# Side-chain preferences of a minibinder against an AraC effector-binding domain

The starting design is a 63-residue minibinder with two helices and a C-terminal loop, modelled against an AraC effector-binding domain-containing protein from Bacillota. All structures and outcomes here are computed predictions, and none comes from an assay.

Target sequence: MDVSYKKQSLTFIGYHTFIDPQKGYEECPAFWEQGYRQRFAHLYNTMTPENALEQAMLDNHIGAYGICLMKDGKLDYWIAGLYSGGEVPSGLEILEVPESIFAMFTTQGPLPDSLQSLNTEIYEKWLPSEGLKHGAMRDMIIEVYSDQDPASPAYECAIWMPVLKGAQL

Starting binder: MKLTREERRARRREQLEEIRAGLAEELAEATSEEERRDIELREEFIEITYAIWIESGDPWFRF

The binder's first helix rests against target residues from Glu124 to Leu132. Its second helix crosses the target's Met137–Ile141 stretch and the surface formed by Pro21, Met70 and Leu75, while its loop reaches target Trp32, Glu143 and Tyr145. Each step mutates the binder and is compared with the baseline, the best design up to that point.

## 1. Positions 48 and 62

Tryptophan in place of both Ile48 and Arg62 is predicted to hurt binding. In the baseline, Ile48 touches target Pro21, Met70 and Leu75, and Arg62 lies against target Trp32 and Tyr145. The variant cannot be placed reliably, so crowding by either large ring remains a conjecture.

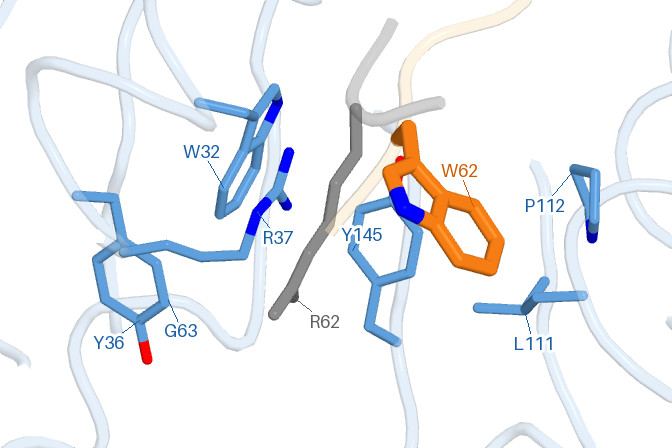
Tryptophan in place of Arg62 near target Trp32 and Tyr145, with the old side chain gray, the new one orange and target residues blue. Here and below, any dashes link polar atoms that lie close in one sampled model; only those that persist from model to model count as bonds in the text.

## 2. Position 22

Tyrosine in place of Gly22 is likely, by prediction, to benefit binding. Glycine hardly reaches target Leu132, whereas the ring settles against it, taking over from binder Leu23. Binder Thr49 and Tyr50 also gain contacts with target Met137 and Leu127. Covering the hydrophobic leucine plausibly explains the gain, and Tyr22 enters the baseline.

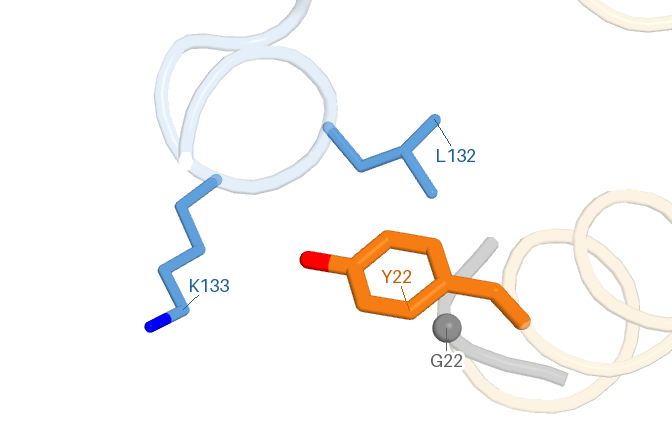
Tyrosine in place of Gly22, with target Leu132 and Lys133.

## 3. Positions 48 and 50

With valine in place of Ile48 and glutamate in place of Tyr50, modelled engagement with the target fades sharply. Valine keeps the isoleucine's partners, but glutamate loses target Leu127 and only grazes target Tyr123. Trading a ring for a charge on this hydrophobic surface is the likelier cause, though neither mutation is tested alone.

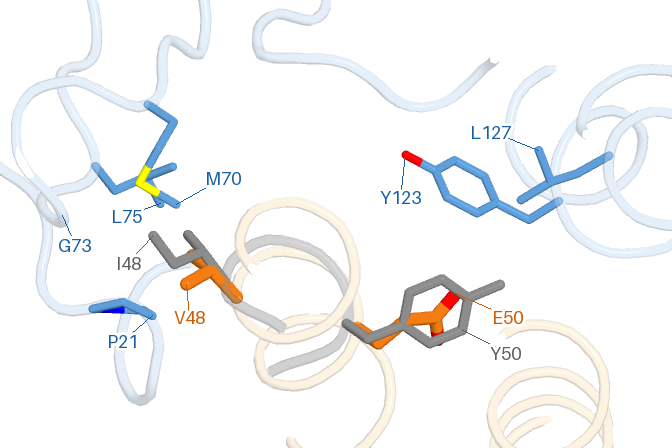
Valine in place of Ile48 and glutamate in place of Tyr50, with target Met70, Leu75, Tyr123 and Leu127.

## 4. Positions 11 and 53

Given leucine in place of Arg11 and glutamate in place of Trp53, the model expects diminished binding. Leucine cannot keep the salt bridge to target Glu124, although binder Arg8 supplies another. Glu53 retains target Tyr123 and exchanges contact with Thr120 for a hydrogen bond to Asn119. Both mutations make the binder more negative near an acidic target residue, which may be unfavorable.

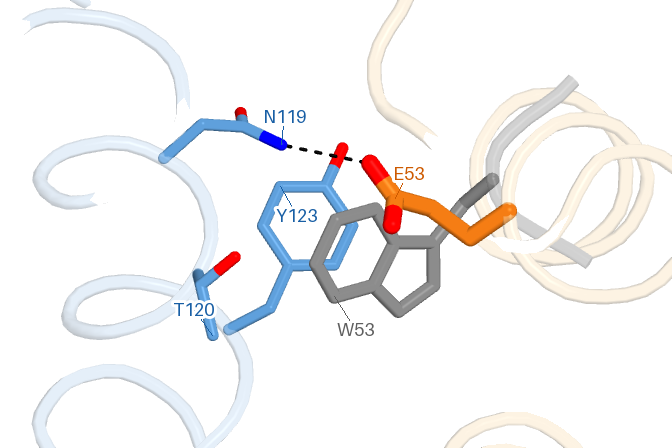
Glutamate in place of Trp53, with target Asn119, Thr120 and Tyr123.

## 5. Positions 45, 53 and 62

Leucine in place of Phe45, tyrosine in place of Trp53 and serine in place of Arg62 seem to hurt predicted binding badly. No dependable pose emerges. The baseline's Phe45 lies against target Met70 and Met137 through Ile141, Trp53 meets target Thr120 and Tyr123, and Arg62 covers target Trp32 and Tyr145. All three side chains shrink, and their effects cannot be separated.

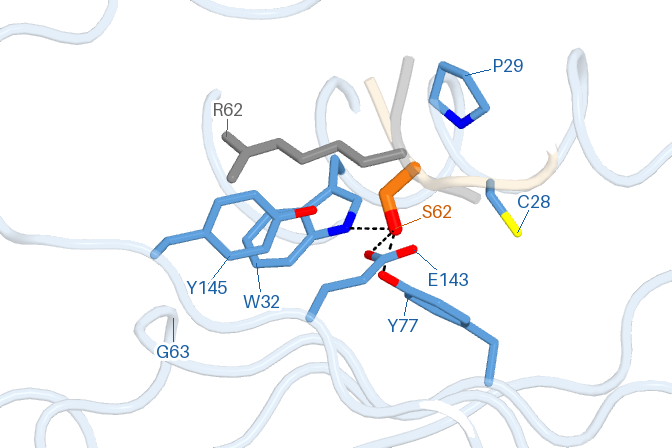
Serine in place of Arg62, with target Trp32, Glu143 and Tyr145.

## 6. Positions 45, 51 and 58

Leucine in place of Phe45, valine in place of Ala51 and isoleucine in place of Asp58 are predicted to be highly detrimental. The pose is again uncertain. Since Ala51 only brushes target Pro21 and Asp58 has no stable partner, suspicion falls on the loss of the broad, flat ring at 45.

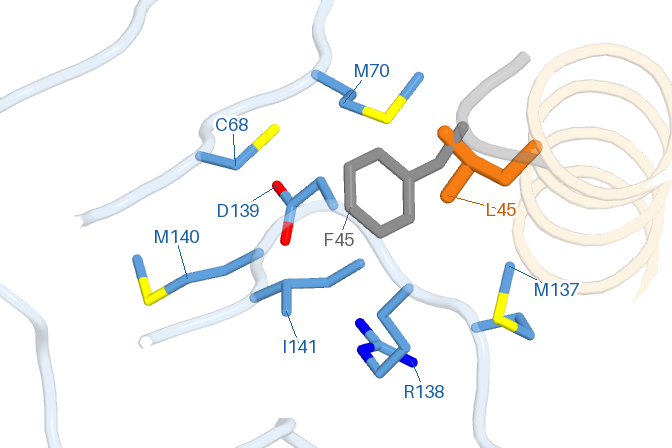
Leucine in place of Phe45, with target Met70 and Met137 through Ile141.

## 7. Position 42

With serine in place of Arg42, computed engagement weakens greatly. Arginine lies along target Gly135 and Arg138 and hydrogen-bonds to the backbone of Ala136. Serine removes a close approach of like charges and hydrogen-bonds to target Arg138, but loses the other two partners. Reaching this loop's backbone appears to matter more than relieving the repulsion.

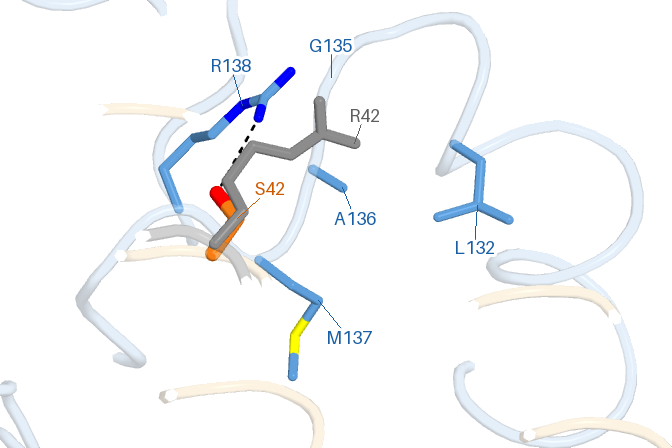
Serine in place of Arg42, with target Gly135, Ala136 and Arg138.

## 8. Positions 5, 51 and 53

Given lysine in place of Arg5 and leucine in place of both Ala51 and Trp53, the model expects essentially unaltered binding. Position 5 has no lasting target contact either way. Leu51 gains packing against target Pro21 and Gln22, while Leu53 keeps target Tyr123 but loses Thr120. Gains and losses may cancel, and the baseline stands.

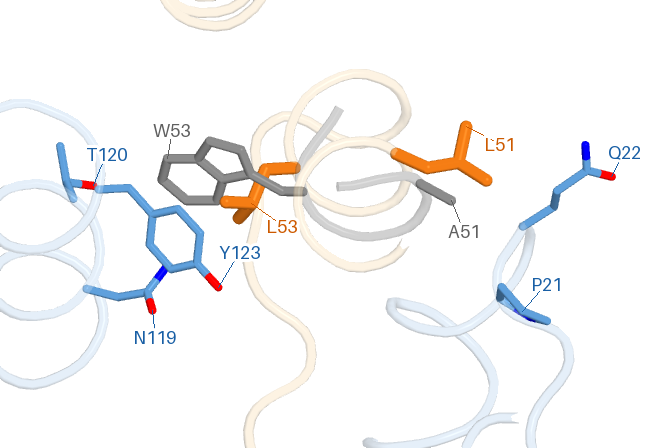
Leucine in place of Trp53 and Ala51, with target Pro21, Gln22, Thr120 and Tyr123.

## 9. Positions 38, 45 and 51

Glutamate in place of Asp38, tyrosine in place of Phe45 and glycine in place of Ala51 appear to hurt modelled binding. The salt bridge from position 38 to target Arg138 disappears, and Gly51 has no steady partner. Tyr45 stays in its site but loses target Met140 and Ile141, perhaps because the hydroxyl fits poorly there. Any of these losses could contribute.

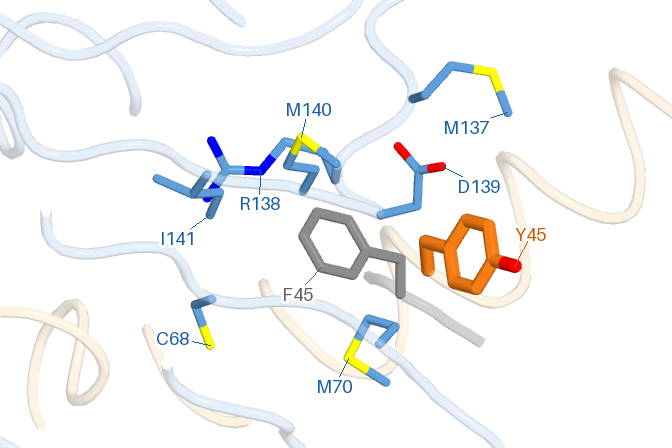
Tyrosine in place of Phe45, with target Met70, Met137, Met140 and Ile141.

## 10. Positions 41 and 45

Glutamine in place of Leu41 and leucine in place of Phe45 are expected to be very detrimental to binding. The model finds no convincing placement. Leu41 only skims target Met70 and Arg138 in the baseline, so Leu45, shared with the similarly unsettled variants of steps 5 and 6, is the stronger suspect.

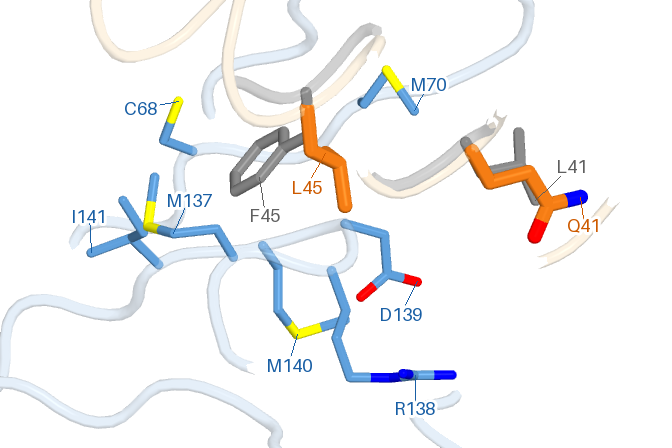
Leucine in place of Phe45 and glutamine in place of Leu41, overlaid on the baseline pose near target Met70 and Arg138.

## 11. Positions 45, 50 and 62

With glutamine in place of Phe45, phenylalanine in place of Tyr50 and alanine in place of Arg62, predicted engagement falls steeply. There is no trustworthy pose to inspect. A polar amide is presumably a poor match for the target methionines around position 45, but alanine also removes the long side chain that covers target Trp32 and Tyr145.

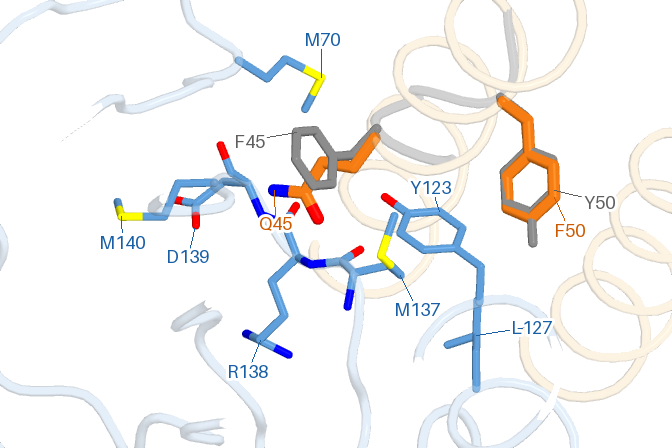
Glutamine in place of Phe45 and phenylalanine in place of Tyr50, superposed on the baseline pose near target Met70, Tyr123 and Met137.

## 12. Positions 22 and 45

Given arginine in place of Tyr22 and tryptophan in place of Phe45, the model expects greatly diminished binding. It cannot position the variant confidently. The ring on target Leu132 is gone, and the larger indole may not fit where phenylalanine meets target Met70 and Ile141. Aromatic character at 45 is no guarantee of a stable pose.

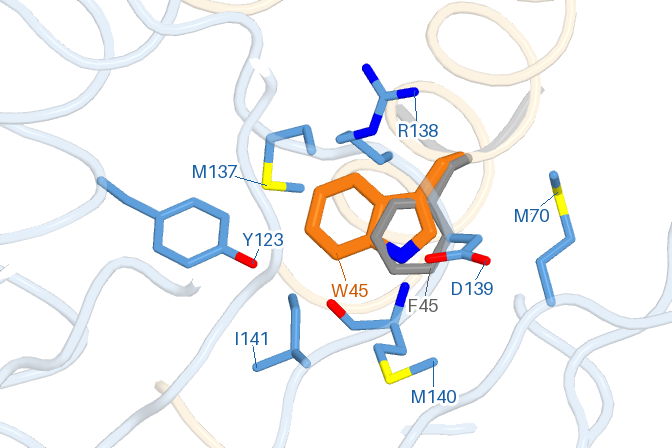
Tryptophan in place of Phe45, overlaid on the baseline pose near target Met70, Met137 and Ile141.

## 13. Positions 42 and 55

Lysine in place of Arg42 and aspartate in place of Glu55 seem to hurt computed binding severely. Lysine keeps target Gly135 and Arg138, but hydrogen-bonds to the backbone of Leu132 instead of Ala136. Asp55 gains contact with target Tyr25. These modest shifts hardly explain so large a drop, although the Ala136 bond is also lost in step 7.

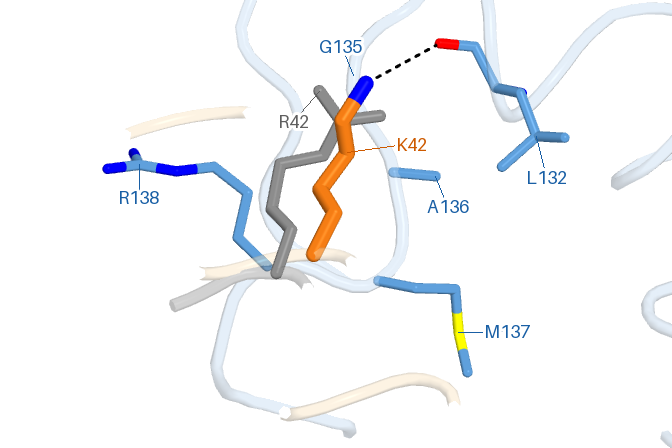
Lysine in place of Arg42, with target Leu132, Ala136 and Arg138.

## 14. Positions 53 and 58

Arginine in place of Trp53 and glycine in place of Asp58 are predicted to be beneficial relative to the baseline. Arginine still lies against target Tyr123 and adds a salt bridge to Glu124, complementing a charge that glutamate in step 4 could not. Gly58 scarcely meets target Asn119, but its flexibility may help binder Pro59 make its new contact with Tyr123. Both mutations are carried forward, with the credit undivided.

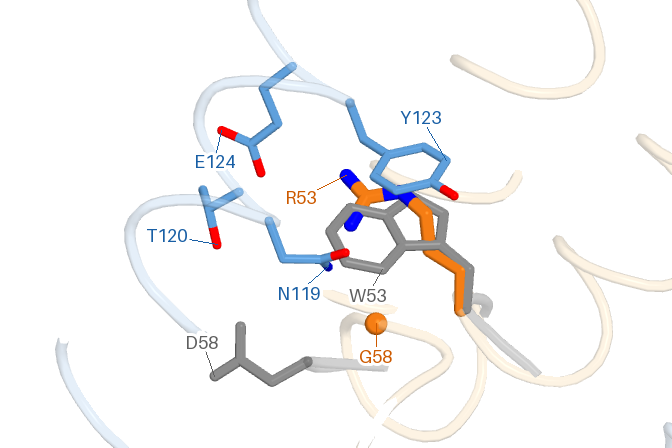
Arginine in place of Trp53 and glycine in place of Asp58, with target Asn119, Tyr123 and Glu124.

## 15. Positions 48, 49 and 63

With methionine in place of both Ile48 and Thr49, and tyrosine in place of Phe63, modelled engagement intensifies. Met48 keeps the isoleucine's partners and adds target Lys74. Met49 extends beyond target Met137 to Leu75 and Ile141, while Tyr63 adds target Pro112 and Leu115 to Leu111 and Tyr145. The longer side chains probably fill this largely hydrophobic surface more completely. All three join the baseline as a set.

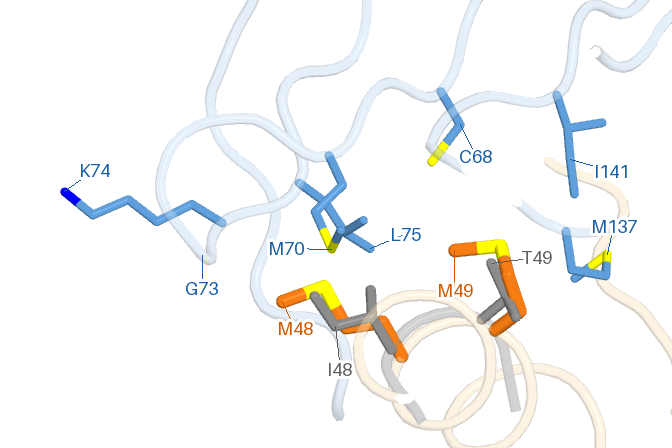
Methionine in place of Ile48 and Thr49, with target Lys74, Leu75, Met137 and Ile141.

## 16. Positions 38, 41 and 61

Given glutamate in place of Asp38, tyrosine in place of Leu41 and asparagine in place of Phe61, the model expects reduced binding. As in step 9, Glu38 lacks the salt bridge to target Arg138. Asparagine makes only glancing contacts, whereas Phe61 sits among target Cys28, Cys68, Tyr77, Ile141 and Glu143. These losses apparently outweigh a new hydrogen bond from Tyr41 to the backbone of target Met70.

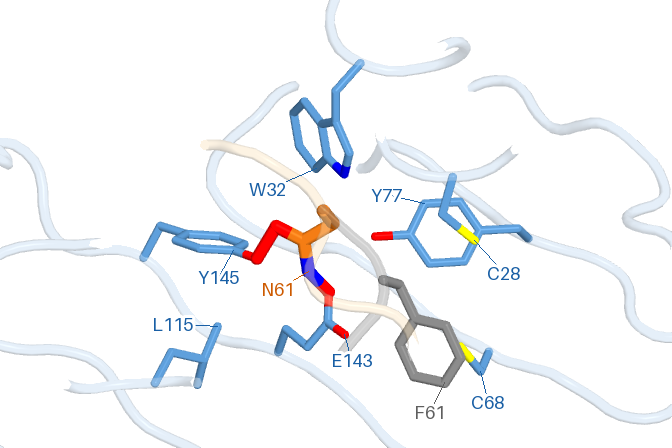
Asparagine in place of Phe61, with target Cys28, Cys68, Tyr77 and Glu143.

## 17. Positions 45, 46 and 50

Serine in place of Phe45, arginine in place of Ile46 and lysine in place of Tyr50 are predicted to hurt binding greatly. No reliable pose results. Polar or charged groups replace the side chains that cover target Met70, Met137 and Tyr123, probably stripping the second helix of much of its hydrophobic face.

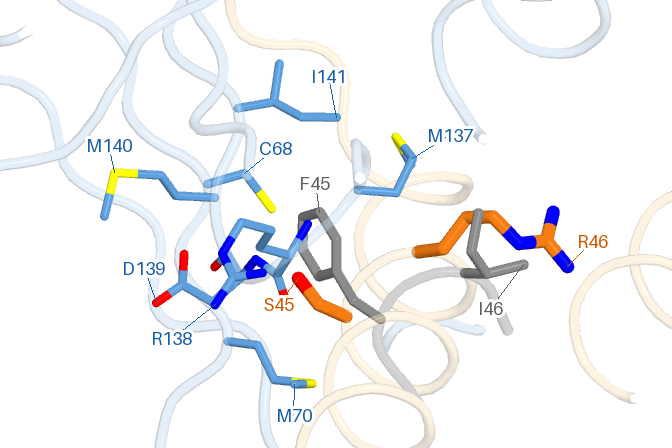
Serine in place of Phe45 and arginine in place of Ile46, set on the baseline pose near target Met70 and Met137.

## 18. Positions 48 and 51

Serine in place of Met48 and tyrosine in place of Ala51 are expected to be strongly detrimental to binding. Serine loses target Gly73 and Lys74 and only grazes Pro21, Met70 and Leu75. Tyr51 meets target Gln22 instead of Pro21. The mutations seem to leave a hydrophobic patch poorly covered.

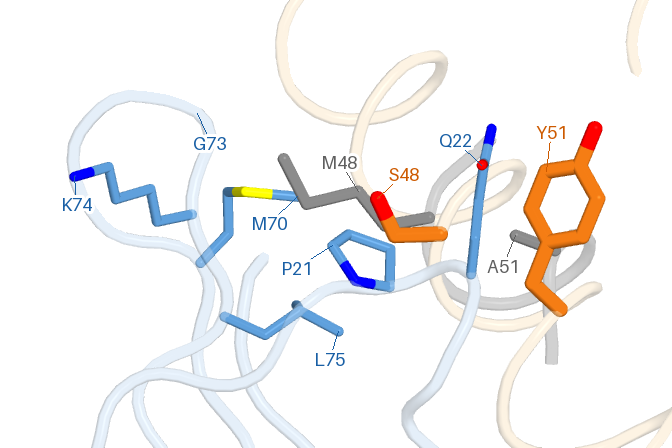
Serine in place of Met48 and tyrosine in place of Ala51, with target Pro21, Gln22, Met70 and Leu75.

## 19. Positions 48 and 50

With alanine in place of Met48 and phenylalanine in place of Tyr50, predicted engagement fades. Alanine retains only target Leu75, while Phe50 preserves the contact with target Tyr123. Shortening position 48 is the more plausible cause, though a role for the missing hydroxyl cannot be excluded.

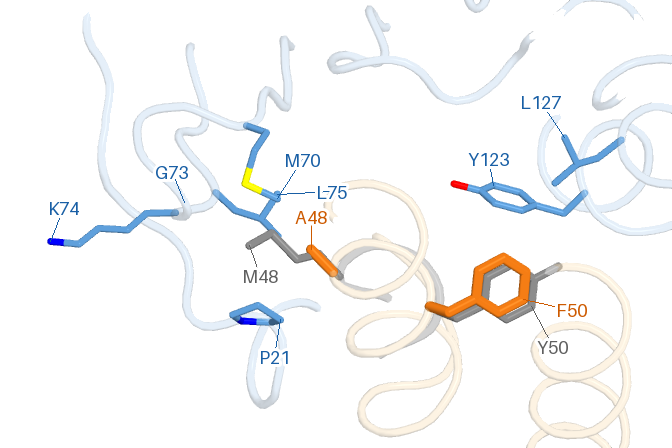
Alanine in place of Met48 and phenylalanine in place of Tyr50, with target Met70, Leu75 and Tyr123.

## The final design and what the target favors

The best design is that of step 15, which carries Tyr22, Met48, Met49, Arg53, Gly58 and Tyr63. Its interface is modelled with confidence, and it is predicted to bind far better than the starting design.

Final binder: MKLTREERRARRREQLEEIRAYLAEELAEATSEEERRDIELREEFIEMMYAIRIESGGPWFRY

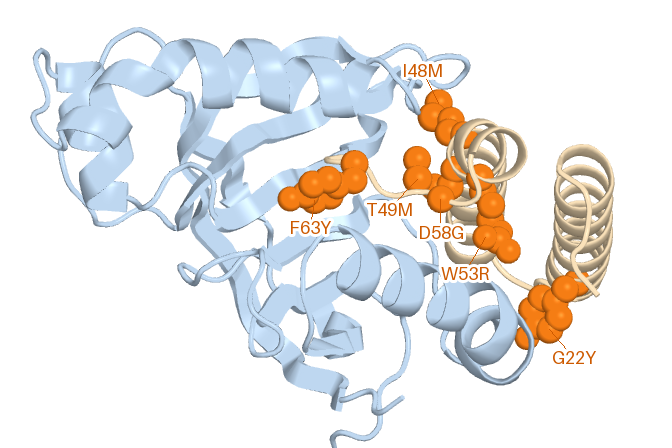
The final complex, with the target pale blue, the binder pale orange and side chains that differ from the start shown as orange spheres.

The predictions favor a hydrophobic face on the second helix, centered on Phe45 against target Met70 and Met137 through Ile141. Every variant replacing that residue fares worse, although each carries other mutations too. Long, flexible nonpolar side chains at 48 and 49 appear to suit the surface around target Leu75. The models also favor rings at 22 for target Leu132, at 50 for Tyr123, at 61 for Cys68 and Tyr77, and at 63 for Leu111 and Tyr145.

Around this core, the favored polar residues are Arg42 reaching the backbone of target Ala136, Asp38 paired with target Arg138, and Arg53 paired with target Glu124. Of the preferences described here, only those at 22 and 42 rest on single mutations. The predictions argue against replacing Phe45, shortening position 48, putting charge at 50 or an acid at 53, and assuming that conservative exchanges, such as lysine for Arg42 or glutamate for Asp38, preserve the same contacts.